The target was a winged helix-turn-helix transcriptional regulator from Paenarthrobacter.

Target sequence: MRILSTIDVMARFGKALADPTRAAVLQELKDGPAFPADLAQTIGVSRQILSNHLACLRDCGLVAAEPVGRRIRYELADARLGHALNDLLDTILSVDPAGDCVDPGSAPSTEERSTASHDPLEVRHERS

Starting antibody Fv, numbered sequentially along each chain: VH: DVQLKQSGPGLVQPSQSLSITCTVSGFSLTDYAIHWVRQSPGKGLEWLGVIGILSRTRYNAAFISRLTISKDNSKSQVFFKMNSLQANDTGIYYCGRSSSRKGMAYWGQGTSVTVSS VL: DIQMTQTTSSLSASLGDRVTISCRASQDIRDMLNWYQQKPDGTVKLLIYYGDELASGVPSRFSGSGSGTDYSLTISNLEQEDIATYFCQQSAELPNTFGGGTKLEIK

In silico complex, binder last:
């Protein structure tokens, strides 16, 4: 295992949080360790779907698996992650629910031509 | 305080539908799953289904063809609908709150349902 | 589905007694076992989760034990308010099946 750059760590964290199931897992584990069977029921997904997401989170270094007898229990990899998640959630953003955050350069939807013309004063100029 | 309050009719004619509303207080439906369980004289306690924090559902296979669980997080309400009731569906129907670390720690008061023959 | 069996359907005991209620699973449930108390008026209370963990607000005279497929609920120093029906439930897989119940009466 290699040490990732700070930018790479941030990007992996963002990808982990982009999925609602993984976000829900992290949210549940913020309040303490839990077993996969209980997590799956709380989130409302199959045990197999949950297992795939837990594997992803563990590979990303965000959760750790711990044997408890013959069971495997999951927890946040670091208690500081729980505090970071709380601080993120305490940052309340007012957004239009219809809005979405997409990557620049994603395939555009069909463009509609507006019947209102552009304001003719808005131009890029080379003039000096 | 955590509370789950149930509503719904007590008497249902055969092949009709049962609808129960579970109204919760003291917590958010985005934080806890809501399970449905019934108790009948012939079969005791039976787990019927669950609606999770992402509004996804899992159902007991014996009931999946006629059971729908849904919710409205903003109204703190969970809706239970079961179609095609028969006499052996007579019983007491409960909603209950669970978490990822405990079983059903909080139960509704129950809705007594009688399916006349 | 995992079948849960409570062989004793009813039990009579005296105030102050110690009783043990048994529950057996049809397969290993890895301590994913809850105990519930249902009072005569129908109200239900979680007593024990994960086989032996005491739920909040439950008196210490209640305890759970067992592993694998065999689990027990023990009630020490029986009190009048312990008149109830006791159910086990497995939470290892869906559907989270229940035992048939054990009704406790006090002589």
């Amino acid at each position: 295992m290699r040490i990732l750059s700070t930018i790479d760590v941030m990007a992996r964290f963002g990808k982990a949080l982009a999925d609602p199931t993984r976000a829900a897992v992290l949210q549940e584990l913020k309040d303490g360790p839990a077993f996969p069977a209980d997590l799956a029921q709380t989130i409302g997904v199959s045990r197999q779907i949950l297992s795939n997401h837990l594997a992803c989170l563990r590979d990303c270094g965000l959760v750790a698996a711990e044997p408890v007898g013959r069971r495997i229990r999951y927890e946040l990899a670091d208690a500081r992650l729980g505090h970071a998640l709380n601080d993120l959630l305490d940052t309340i953003l007012s957004v239009d629910p219809a809005g979405d955050c997409v990557d620049p350069g994603s395939a555009p939807s069909t463009e509609e031509r507006s019947t209102a013309s552009h304001d003719p004063l808005e131009v890029r100029h080379e003039r000096s | 305080d955590v509370q789950l309050k149930q509503s719904g009719p007590g008497l249902v004619q055969p092949s009709q539908s049962l609808s129960i509303t579970c109204t919760v207080s003291g917590f958010s439906l985005t934080d806890y799953a809501i399970h449905w369980v019934r108790q009948s004289p012939g079969k005791g306690l039976e787990w019927l289904g669950v609606i999770g924090i992402l509004s996804r559902t899992r159902y007991n296979a014996a009931f999946i063809s006629r059971l729908t669980i849904s919710k409205d997080n903003s109204k703190s309400q969970v809706f239970f609908k079961m179609n095609s009731l028969q006499a052996n569906d007579t019983g007491i129907y409960y909603c209950g709150r669970s978490s990822s670390r405990k079983g059903m720690a909080y139960w509704g008061q129950g809705t007594s349902v009688t399916v006349s023959s | 589905d995992i079948q849960m069996t409570q062989t004793t359907s009813s039990l009579s005991a005296s105030l102050g007694d110690r009783v043990t209620i048994s529950c057996r699973a049809s397969q290993d449930i890895r301590d994913m076992l809850n105990w519930y108390q249902q009072k005569p008026d129908g109200t239900v209370k979680l007593l024990i989760y994960y086989g032996d963990e005491l739920a909040s607000g439950v008196p210490s005279r209640f305890s759970g034990s067992g592993s694998g497929t065999d689990y027990s609920l023990t009630i020490s120093n029986l009190e009048q308010e312990d008149i109830a029906t006791y159910f086990c439930q497995q939470s290892a897989e869906l559907p989270n099946t229940f035992g048939g119940g054990t009704k406790l009466e006090i002589k």

Every structure and binding outcome described here was computed, not measured.

The first design changed Y to R at position 50 and N to L at position 96, both in VL. VL Y50 had packed against target F35 and hydrogen-bonded to D38, while VL N96 grazed Q41. Predicted affinity was lower, and the starting Fv remained the baseline. The arginine formed a salt bridge with D38 but lay near target R71, so repulsion may have contributed. The leucine still only brushed Q41.

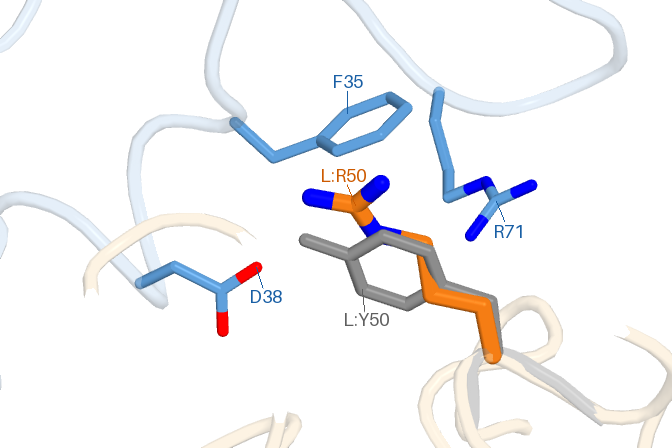
VL Y50R beside target F35, D38 and R71, with the old side chain gray, the new one orange and target residues blue. Here and below, any dashes link polar atoms that lie close in one sampled model; the text counts only contacts that most of the models share.

The second design changed M to F at VL position 32, in CDR-L1, where methionine had rested against target R71. It ranked better and became the baseline. The pose shifted, and the ring contacted F35 and A37 as well as R71. A broad aromatic face probably covered this partly hydrophobic patch more fully.

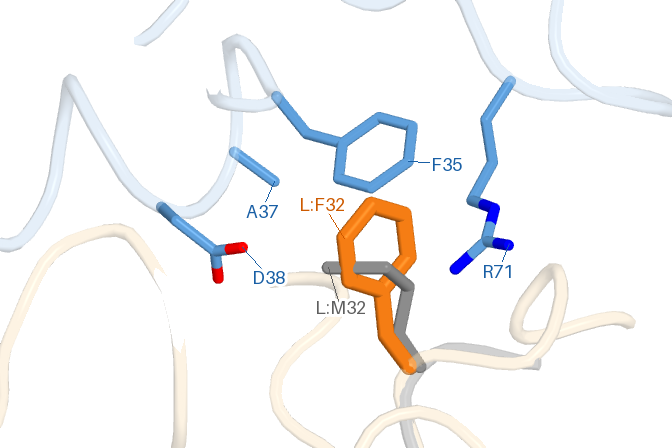
VL M32F with target F35, A37, D38 and R71.

Next came A to Y at VL position 92, a CDR-L3 residue in marginal contact with target A37 and R47. The ranking hardly moved, and alanine was kept. Tyrosine packed against R47 and hydrogen-bonded to it, but in the shifted pose CDR-H2 lost packing on target I43, G44 and V45. These changes may have cancelled out.

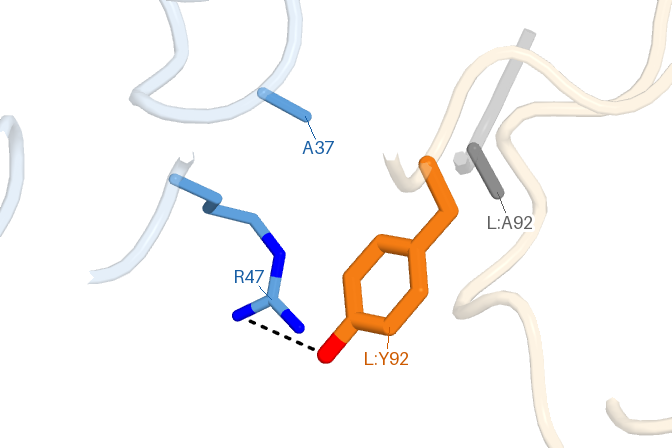
VL A92Y with target A37 and R47.

D to R at VH position 31 was combined with L to H at VL position 94. The aspartate had skimmed target E28, and the leucine had packed against Q41. The result was a large predicted loss, and both mutations were dropped. The complex could not be modelled with confidence, leaving the cause unresolved.

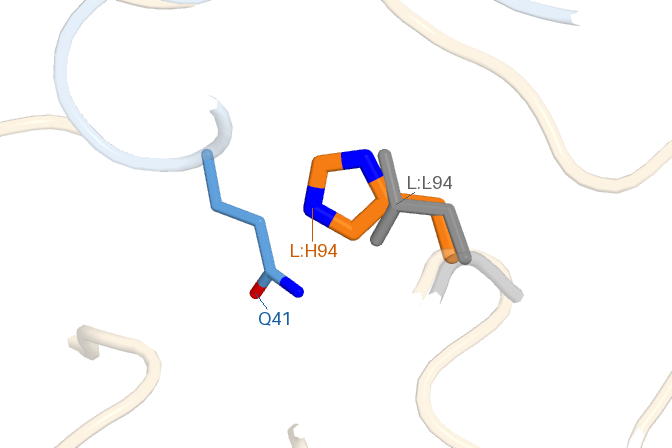
VL L94H laid onto the baseline pose, beside target Q41.

Another design made two VH mutations, S to D at position 55 and R to F at position 101. VH S55 had no consistent target contact. VH R101, in CDR-H3, had formed a salt bridge with target E28, hydrogen-bonded to the backbone of E28, G32 and P33, and leaned on D31 and G32. This design ranked far worse and was set aside. No reliable pose emerged. Phenylalanine cannot supply arginine's hydrogen bonds, a plausible cost, but the aspartate could also have been responsible.

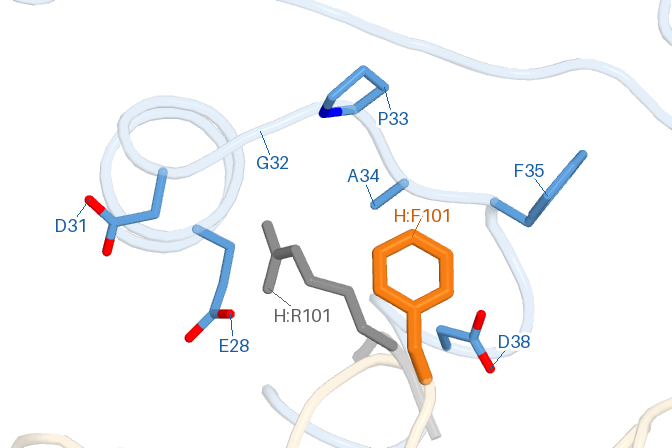
VH R101F with target E28, the D31 to F35 stretch and D38.

S to R at VH position 98 replaced a CDR-H3 serine that made no regular contact with the target. Predicted affinity was essentially unchanged, so the baseline stood. Arginine reached target D38 with a salt bridge and Q41 with a hydrogen bond. However, the pose moved and VH S100 lost its packing on D38, perhaps offsetting the new bonds.

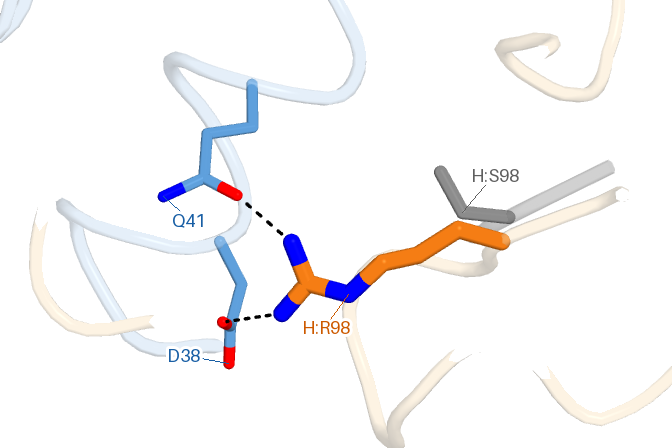
VH S98R with target D38 and Q41.

The same mutation, S to R at VH position 98, was then paired with R to E at VL position 30. VL R30 had packed against target R71 while lying near the like charge of R47. Predicted affinity was higher, and both mutations entered the baseline. VH R98 again bonded to D38 and Q41, while VL E30 packed against R71 and hydrogen-bonded to it through the backbone. Since VH R98 alone had been neutral, the glutamate appeared to make the difference, probably by relieving repulsion among the arginines.

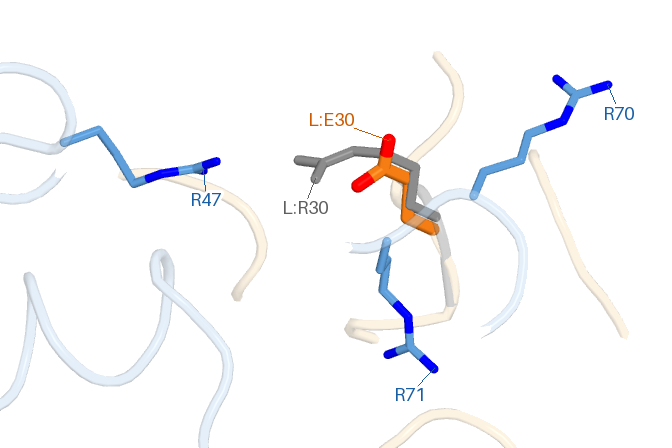
VL R30E with target R47, R70 and R71.

The following design changed R to L at VH position 56 and P to I at VL position 95. The arginine had hydrogen-bonded to target T21 and touched V45, whereas the proline had no lasting contact. A predicted gain made this the new baseline. Leucine only grazed target I43, G44 and V45, and isoleucine made no consistent contact. Elsewhere, VH H35 and VH R98 gained contacts with Q41, while VH R58 lost its hold on target G44 to S46. The benefit may have been indirect and could not be assigned to either mutation.

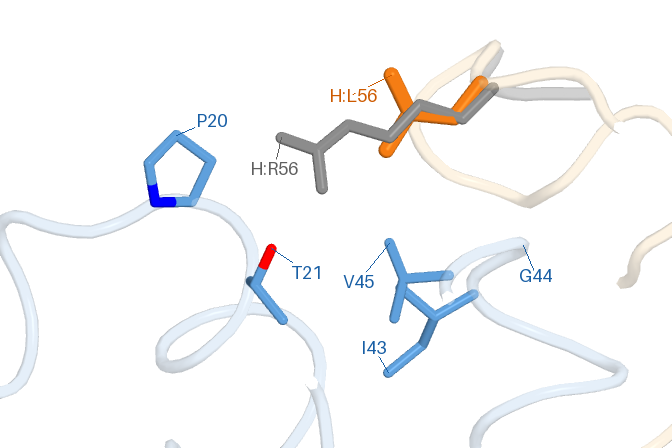
VH R56L with target P20, T21, I43, G44 and V45.

R to K at VH position 98 was tested with Y to L at VL position 50. Both original residues had bonded to target D38, with the arginine also packing on Q41 and the tyrosine on F35. The pair ranked worse and was not kept. Lysine hydrogen-bonded to Q41 and leucine still touched F35, but neither engaged D38. Losing both bonds to that carboxylate was a likely cause.

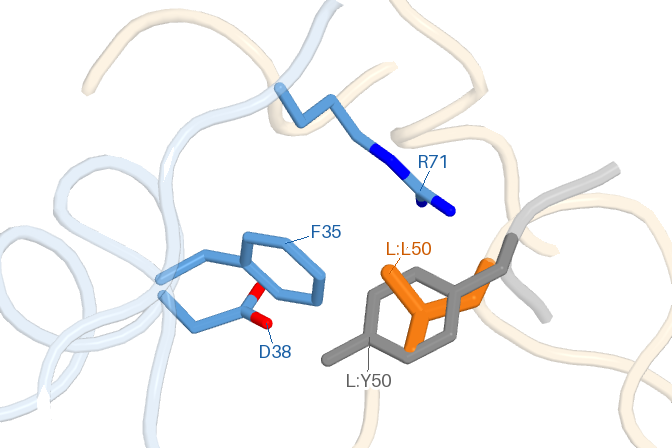
VL Y50L with target F35, D38 and R71.

S to D at VH position 55, a site still without steady contacts, was tried alongside F to D at VL position 32. The phenylalanine had covered target F35, A37, D38 and R71. Predicted affinity was much lower, and the baseline was retained. VL D32 gave up that packing and placed a negative charge near D38, which probably hurt. VH D55 made no consistent contact, although its presence in an earlier large loss left it under suspicion.

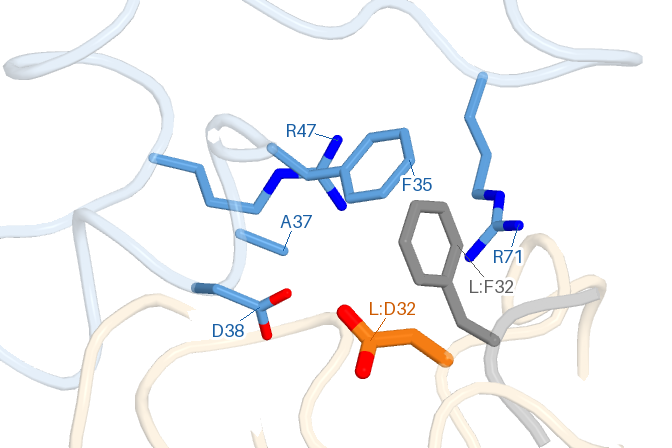
VL F32D with target F35, A37, D38, R47 and R71.

A single CDR-H2 mutation, L to P at VH position 54, replaced a leucine lying against target P20 and A24. It gave a predicted loss, so leucine stayed. Proline touched only P20, and neighbouring VH I53 traded its backbone hydrogen bond with target T42 for one with I43. Shorter reach and a constrained backbone may both have mattered.

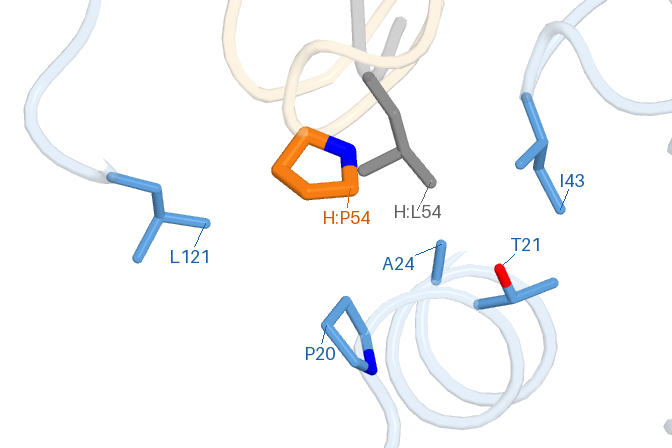
VH L54P with target P20, T21, A24, I43 and L121.

Within VL, E to L at position 30 accompanied F to M at position 32. In the baseline, the glutamate formed a salt bridge with target R47 and touched R71, and the ring spanned F35, A37, D38 and R71. The design ranked worse and was discarded. In a shifted pose, leucine packed against R70 and R71 without the salt bridge, and methionine reached only A37. This agreed with the earlier predicted preferences for an acid and a ring, though their shares were not separated.

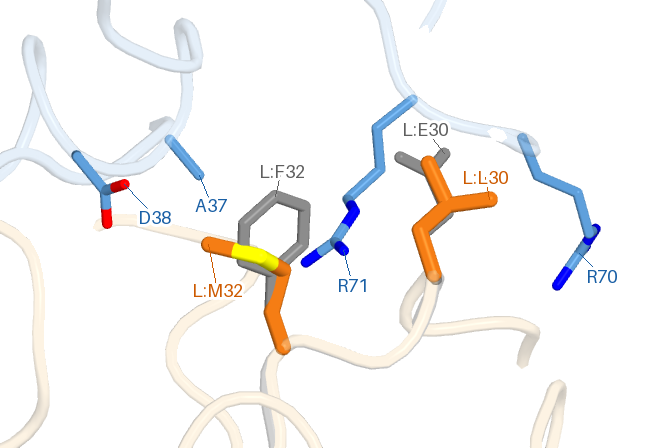
VL E30L and F32M with target A37, D38, R70 and R71.

A further VL pair comprised F to Y at position 32 and S to F at position 91. The phenylalanine had occupied the patch around target F35, while the serine touched Q41 and hydrogen-bonded to it through the backbone. There was no clear predicted gain or loss, and neither mutation was adopted. Tyrosine preserved packing on F35, A37 and R71. VL F91 contacted A37, D38 and Q41 but lacked the hydrogen bond, suggesting an even trade.

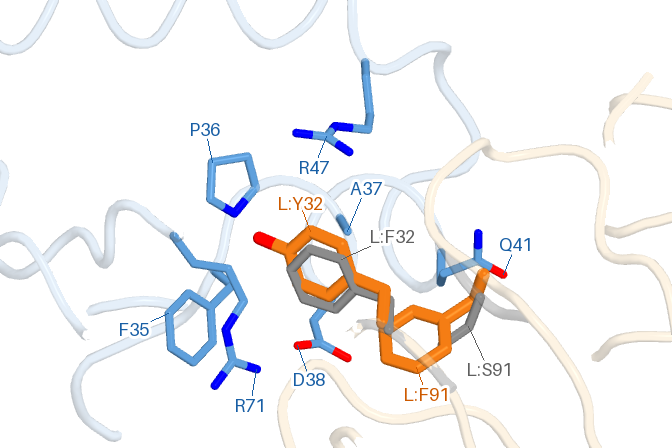
VL F32Y and S91F with target residues including F35, A37, D38, Q41 and R71.

R to L at VH position 98 was combined with L to A at VL position 94. The arginine had engaged target D38 and Q41, and the leucine had packed against Q41, G44 and V45. Predicted affinity was lower, leaving the baseline in place. Both replacements made only glancing contacts, the D38 salt bridge disappeared, and VH H35 lost its contacts with Q41. A looser fit around Q41 probably contributed.

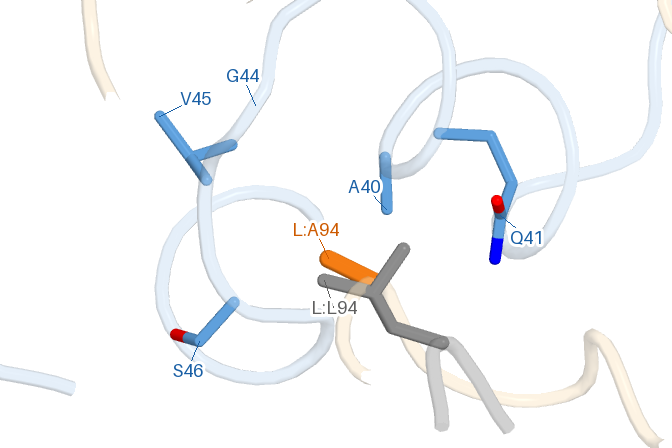
VL L94A with target A40, Q41, G44, V45 and S46.

L to W at VH position 56 replaced a side chain that only brushed target I43, G44 and V45. The design ranked level with the baseline, which was kept. Tryptophan packed against target P20, T21, I43, V45, R113 and H125. The contacts did not explain why this wider footprint brought no predicted benefit.

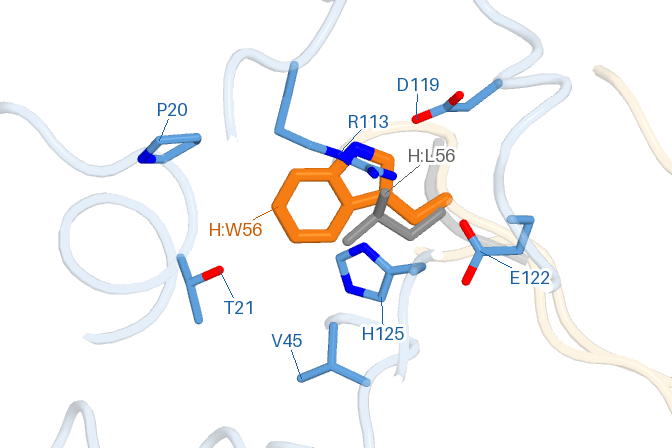
VH L56W with target residues including P20, T21, V45, R113 and H125.

The best design carried VH R56L and S98R with VL R30E, M32F and P95I. It ranked far better than the starting Fv, and its interface was predicted with confidence.

Its sequence was: VH: DVQLKQSGPGLVQPSQSLSITCTVSGFSLTDYAIHWVRQSPGKGLEWLGVIGILSLTRYNAAFISRLTISKDNSKSQVFFKMNSLQANDTGIYYCGRRSSRKGMAYWGQGTSVTVSS VL: DIQMTQTTSSLSASLGDRVTISCRASQDIEDFLNWYQQKPDGTVKLLIYYGDELASGVPSRFSGSGSGTDYSLTISNLEQEDIATYFCQQSAELINTFGGGTKLEIK

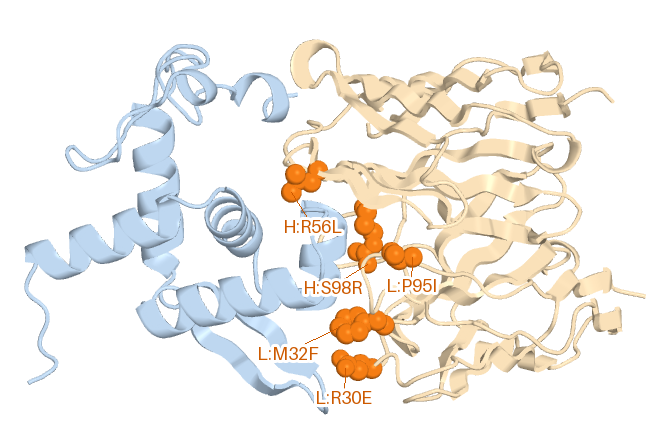
The whole complex, with the target pale blue, the binder pale orange and side chains differing from the start as orange spheres.

Overall, the predictions favored a binder centred on the target helix bearing D38, Q41 and T42. D38 was met by VH R98 and VL Y50, a cation and an aromatic hydrogen-bond donor, although the arginine alone brought no predicted gain. Q41 was surrounded by VH H35 and CDR-L3, including the hydrophobic VL L94. T42 was held by VH I53, S99 and S100, while VH R101 bonded to the target backbone at E28, G32 and P33.

The clearest modelled preferences were an aromatic ring at VL 32 over target F35 and A37, an acid at VL 30 near R47 and R71, and leucine over proline at VH 54 against P20 and A24. The predictions argued against positive charge beside the target's arginines, negative charge beside D38, and giving up the bonds to D38 or that stretch of backbone, though this evidence came from paired mutations. Extra bulk at VH 56, VL 91 or VL 92 added contacts without raising predicted affinity.